Mutations in a nanobody designed against DNA polymerase III subunit chi

The target was DNA polymerase III subunit chi from an unclassified Ferrovum.

Target sequence: MTRIDFYTHVKDQVLVAQKLIQKAWEQKKTIWVRTATQHQAETLDALLWQINPTSVIPHCLSNDPIANEVPIVIDCAGQTPWHHDCLVNLHPERFDYFARFQRLLEIVSIDEQDRQAARLRFQYYRDRGFEIYTHDLSRK

Starting nanobody, numbered sequentially along the chain: EVQLVESGGGLVQAGGSLGLSCSASGLTFSSYIMGWYRQAPGKQREFVARIDYSDRTNYADTVKGRFTISRDNAKNTVYLQMNSLKPEDTAVYYCSSVSPRGEQYWGQGTLVTVSS

Co-folded model of the target and the binder:
Amino acid sequence: MTRIDFYTHVKDQVLVAQKLIQKAWEQKKTIWVRTATQHQAETLDALLWQINPTSVIPHCLSNDPIANEVPIVIDCAGQTPWHHDCLVNLHPERFDYFARFQRLLEIVSIDEQDRQAARLRFQYYRDRGFEIYTHDLSRK
Amino acid sequence: EVQLVESGGGLVQAGGSLGLSCSASGLTFSSYIMGWYRQAPGKQREFVARIDYSDRTNYADTVKGRFTISRDNAKNTVYLQMNSLKPEDTAVYYCSSVSPRGEQYWGQGTLVTVSS
Repeated sequence: MTRIDFYTHVKDQVLVAQKLIQKAWEQKKTIWVRTATQHQAETLDALLWQINPTSVIPHCLSNDPIANEVPIVIDCAGQTPWHHDCLVNLHPERFDYFARFQRLLEIVSIDEQDRQAARLRFQYYRDRGFEIYTHDLSRK
Repeated sequence: EVQLVESGGGLVQAGGSLGLSCSASGLTFSSYIMGWYRQAPGKQREFVARIDYSDRTNYADTVKGRFTISRDNAKNTVYLQMNSLKPEDTAVYYCSSVSPRGEQYWGQGTLVTVSS
């Protein structure tokens, strides 16, 4: 059953996503990332490409021809995922495939619209009996 | 069985140019991230350039604008064109590859010496 972790009061969703992806990759997990916009996907993709010059995190956008071979995929379109260790969600809507994943990491910005959307997702998961943990990053 | 073989190293005058190549075998080259690193005597190995499977490049600040990485997937070869060479560029240059699963492989290195 999917374990759900909410990271709240996030000032920079892309930076928090990068740190969570790094940690999950060090644990040898596959990672599927759902972004709200193509720009956000491209920003995260560029950040992962640049952040560690001595160690490379293999990743690509979901529309890359080799995406089915790559353990870290960044998707804006809502494609059906093909690996299911970790889901990192930056999108305000609930991902229809979230229950296929072992773990869901919800990243909620300080923006009021994001927080309102996240409350709806939190209520949805709670009402269905998922295990939920909350991490308040207001000092980050 | 991944093997990376560098070539093209040598002695060059400051301000000159040199092209390095790295032939790769034992891998599905088009799905690997390729890169160049260098190590000067008494220094740690440092990043120079890398190129991903979509031909996106990244460069160390010290070489940006002077060096160009490229790849030819048909020949399983990655290149490093080095222009406006400085004595500080003197090092052993290593080819590197990273598999889709994050496994990293290294070549044996090729020496580049830039004389003033």

All structures and binding effects described here were computed rather than measured.

Given Ile51 to Met, Ser54 to Tyr and Arg56 to Lys together in CDR2, the binder was predicted to bind the target worse. Neither this mutant nor the starting design could be placed reliably on the target, so no contacts explained the loss. The starting design remained the parent.

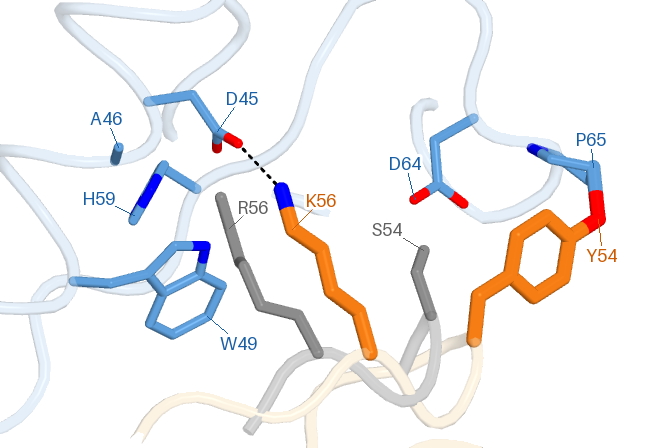
Binder mutations Arg56 to Lys and Ser54 to Tyr, with old side chains in gray, new ones in orange, and target Asp45, Ala46, Trp49, His59, Asp64 and Pro65 in blue. Each close-up shows one of several predicted models, with close polar atoms joined by dashes; the discussion ignores those that don't recur across predictions.

For Asp52 to Gly in CDR2, the computed consequence for complex formation was a gain. The binder now adopted a defined pose, with Gly52 just grazing target Trp49. Glycine offered little contact itself, so the benefit probably came from removing a charged side chain that fitted poorly beside the indole ring. This mutant became the parent.

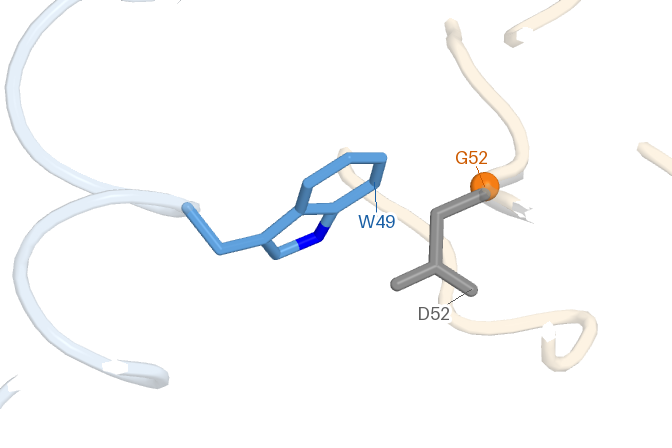
Binder Asp52 to Gly, shown with target Trp49.

When introduced into CDR3, Arg101 to Lys had essentially no effect on predicted binding. Both cationic side chains only brushed target Trp25. Binder Ser31 lost its packing against target Ile66 at no evident cost. The parent was retained.

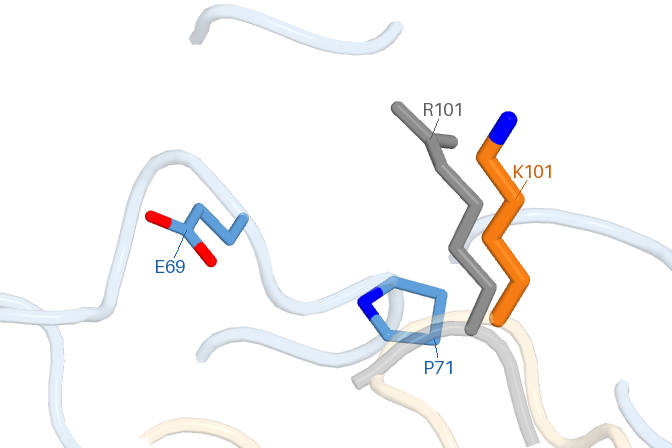
Binder Arg101 to Lys, shown with target Glu69 and Pro71.

With Gly52 to Val and Tyr53 to Phe in CDR2 and Pro100 to Ile in CDR3, the binder was expected to bind about as well as the parent. Val52 packed against target Trp49, Phe53 still lay on target Ile66 and Val70, and Ile100 still met target Glu69. However, the Ser31 contact disappeared, as did a hydrogen bond from binder Asn58 to the backbone of target Trp49. Gains and losses may have cancelled, and the mutations were not kept.

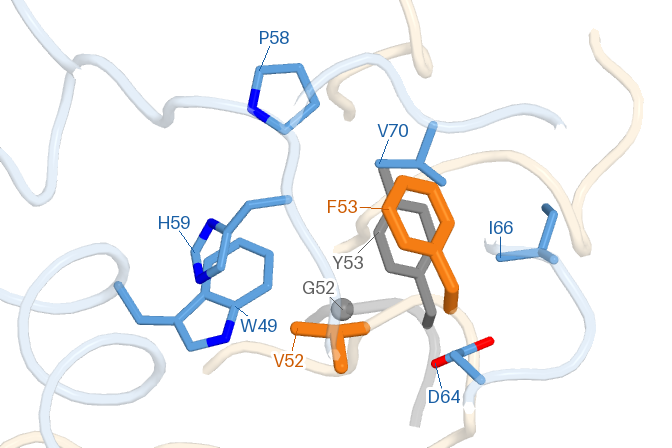
Binder Tyr53 to Phe and Gly52 to Val, with target residues including Trp49, Ile66 and Val70.

Val98 to Phe in CDR3 made little difference to modelled complex formation. Either side chain rested on target Val56, suggesting that valine already supplied the available hydrophobic contact. The parent was unchanged.

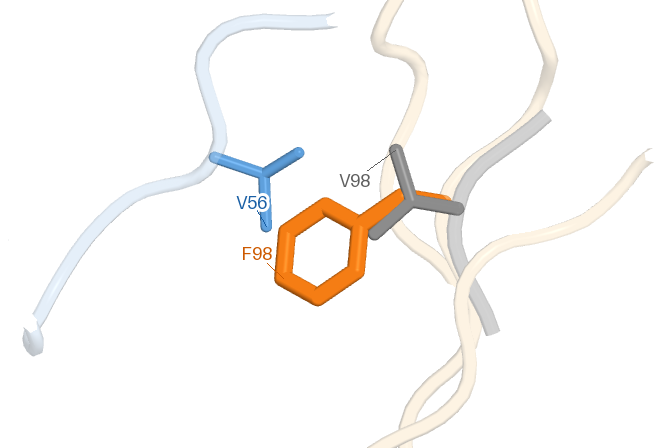
Binder Val98 to Phe, shown with target Val56.

Introduced into CDR3, Pro100 to Tyr impaired predicted binding. Tyrosine preserved the packing against target Glu69 and also reached target Pro71, while binder Ser31 left target Ile66. A compact, rigid proline may have suited the loop better than a large aromatic residue, and it was retained.

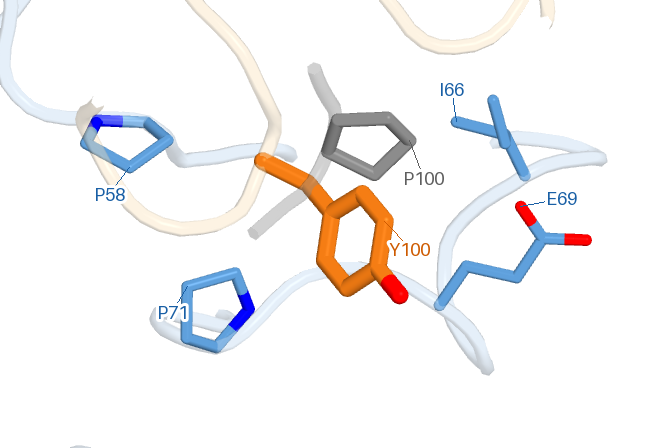
Binder Pro100 to Tyr, with target Pro58, Ile66, Glu69 and Pro71.

Given Gly52 to Phe in CDR2, the binder was predicted to bind far worse. Glycine had lightly touched target Trp49, whereas the mutant had no dependable pose. Since valine had been tolerated alongside other mutations, the site seemed to have room for a small uncharged residue but not a phenyl ring. Gly52 stayed.

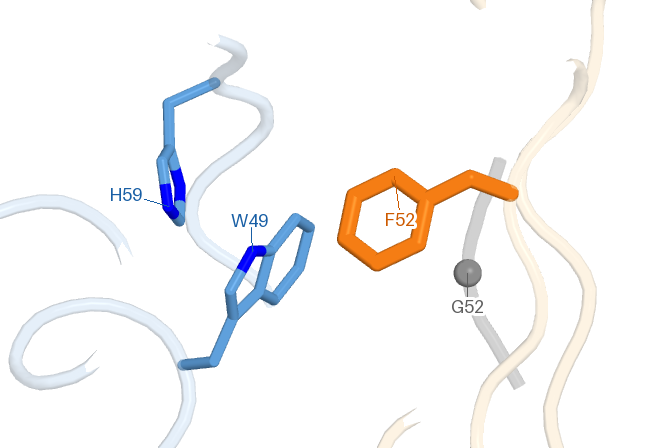
Binder Gly52 to Phe, shown with target Trp49 and His59.

For Arg56 to Leu in CDR2, the computed consequence was a loss of binding. Arginine had formed a salt bridge with target Asp45 and lain against target Trp49, while the shorter, neutral leucine made no lasting contact. Binder Tyr53 gained packing against target Cys60, and the Ser31 contact was lost. The site probably favored arginine's charge and reach, and the parent was kept.

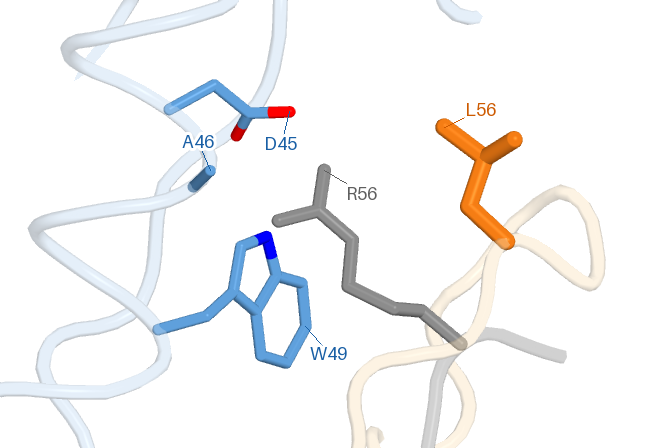
Binder Arg56 to Leu, with target Asp45, Ala46 and Trp49.

When placed in CDR2, Ile51 to Phe weakened modelled binding. Isoleucine's marginal contact with target Trp49 vanished, along with the hydrogen bond from binder Asn58, although binder Tyr53 gained contact with target Trp49 and His59. These changes suggested that the bulkier ring had shifted the loop. The mutation was dropped.

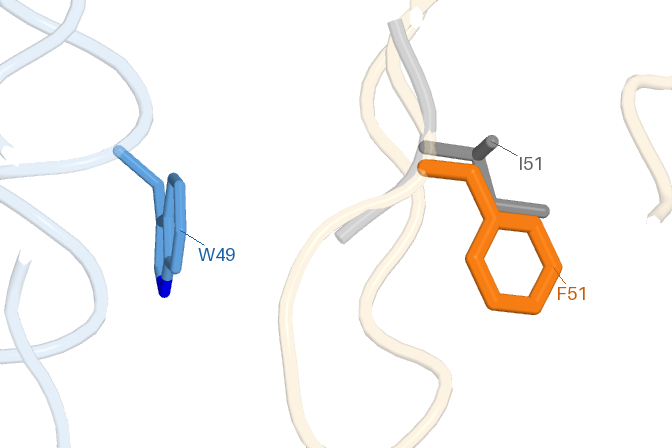
Binder Ile51 to Phe, shown with target Trp49.

With Pro100 to Lys in CDR3, the binder was expected to bind less well. Lysine kept the packing against target Glu69 and added a salt bridge to it, but the binder lost its Ser31 contact and Asn58 hydrogen bond. As with tyrosine, an added interaction apparently did not repay the cost of a longer side chain here. Pro100 remained.

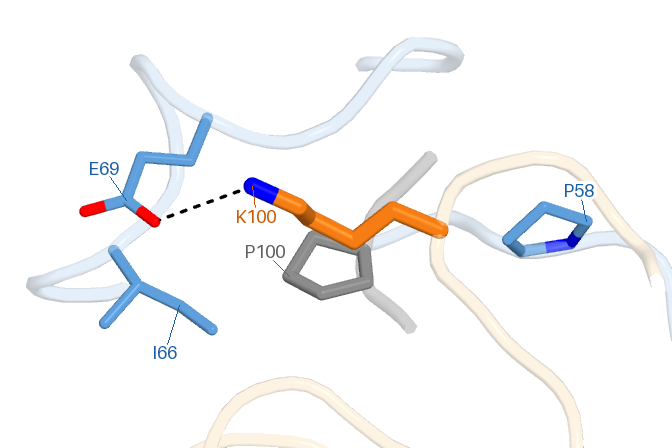
Binder Pro100 to Lys, with target Pro58, Ile66 and Glu69.

Gly102 to Arg in CDR3 brought a predicted loss in complex formation. Glycine had skimmed target Trp25 and Pro58, whereas arginine packed against Trp25. The binder's Ser31 contact and Asn58 hydrogen bond again disappeared, but a neutral mutant had also lost both, so the contacts did not fully explain the result. The parent was retained.

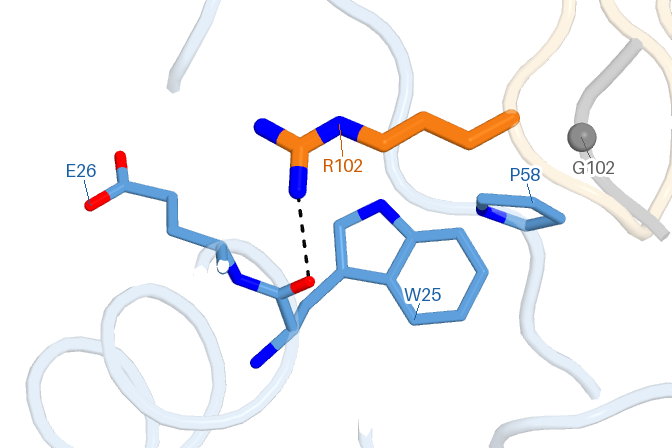
Binder Gly102 to Arg, with target Trp25, Glu26 and Pro58.

When introduced into CDR2, Asn58 to Leu improved predicted binding. Leucine gave up the hydrogen bond to the backbone of target Trp49 but still packed against that residue and extended onto target Gln50 and Pro53. Broader nonpolar contact probably suited this tryptophan and proline surface better than an amide did. This mutant, carrying Gly52 and Leu58, became the parent.

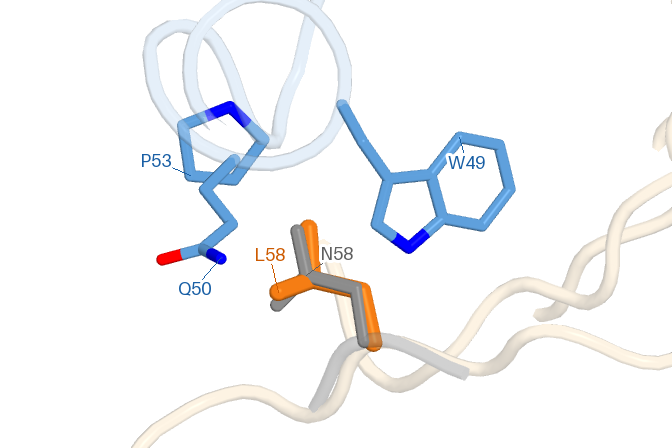
Binder Asn58 to Leu, with target Trp49, Gln50 and Pro53.

Given Ser31 to Thr and Ile33 to Thr in CDR1 and Ser54 to Lys in CDR2, the binder was expected to bind better. The threonines kept their predecessors' contacts, Thr31 with target Ile66 and Thr33 with target Trp49 and Val56. Lys54 formed a salt bridge with target Asp64, which serine had scarcely reached, and binder Tyr53 exchanged target Val70 for Pro65. The new charge pair was a plausible contributor, but no mutation was tested alone. All three were carried forward.

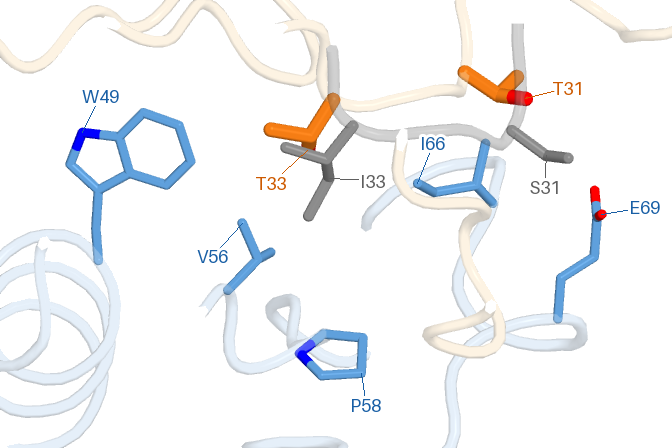
Binder Ile33 to Thr and Ser31 to Thr, with target residues including Trp49, Val56 and Ile66.

For Val98 to Trp in CDR3, computed complex formation was about the same. Tryptophan packed against target Val56 as valine had, while binder Thr33 lost contact with that residue. As with phenylalanine, extra bulk seemed to be accepted without benefit, and Val98 stayed.

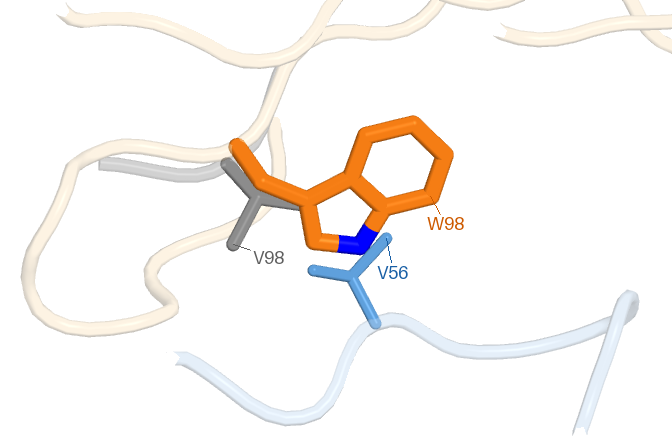
Binder Val98 to Trp, shown with target Val56.

Introduced into CDR2, Asp55 to Gly strengthened predicted binding. Neither residue held a stable contact with the target, so the effect was probably indirect. Binder Tyr53 gained a hydrogen bond to target Asp64 and left target Pro65, binder Pro100 gained packing against target Ile66, and binder Thr33 left target Val56. Glycine may have eased the loop's turn or removed a repulsive charge near the acidic target residues. The mutation was kept.

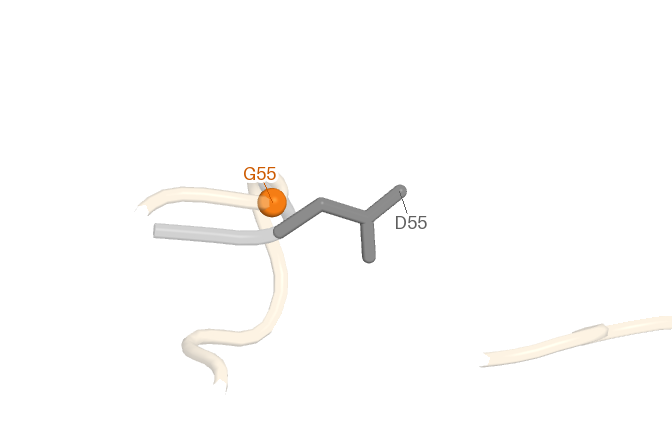
Binder Asp55 to Gly, with no target residue near enough to be drawn.

This mutant was the best design overall, combining Ser31 to Thr, Ile33 to Thr, Asp52 to Gly, Ser54 to Lys, Asp55 to Gly and Asn58 to Leu. It was predicted to bind far better than the starting design, with a confidently modelled interface.

Final sequence: EVQLVESGGGLVQAGGSLGLSCSASGLTFSTYTMGWYRQAPGKQREFVARIGYKGRTLYADTVKGRFTISRDNAKNTVYLQMNSLKPEDTAVYYCSSVSPRGEQYWGQGTLVTVSS

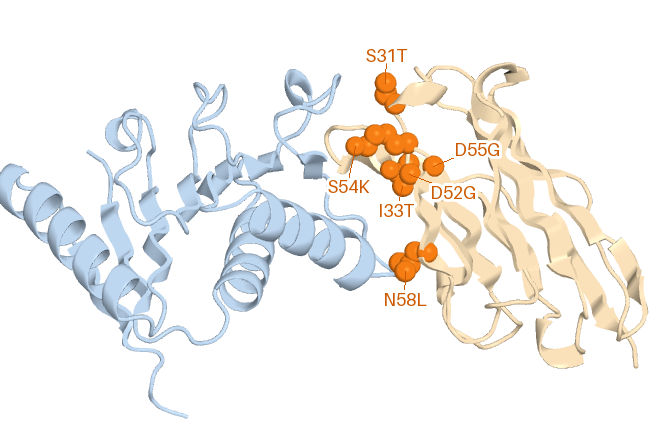
The whole final complex, with the target in pale blue, the binder in pale orange and side chains that differ from the start as orange spheres.

Overall, the predictions favored a binder that gathered CDR2 around target Trp49. On the binder, this meant a small uncharged residue such as glycine at 52, nonpolar leucine at 58, glycine at 55, and cationic Arg56 and Lys54 facing target Asp45 and Asp64, respectively. Binder Thr33 and the Thr57 backbone also engaged Trp49. Binder Thr31, aromatic Tyr53 and compact Pro100 covered target Ile66, and Val98 sufficed against target Val56. Other contacts came from binder residues that were never varied: Arg50 hydrogen-bonded to the target backbone at Trp49, Asn52 and Pro53, while framework Tyr37 and Phe47 met target Thr54 and Pro53.

The predictions disfavored aspartate at binder positions 52 and 55, phenylalanine at 51 and especially 52, and leucine in place of Arg56. They also disfavored tyrosine or lysine at 100 and arginine at 102, even though each of these made a new or closer contact with the target.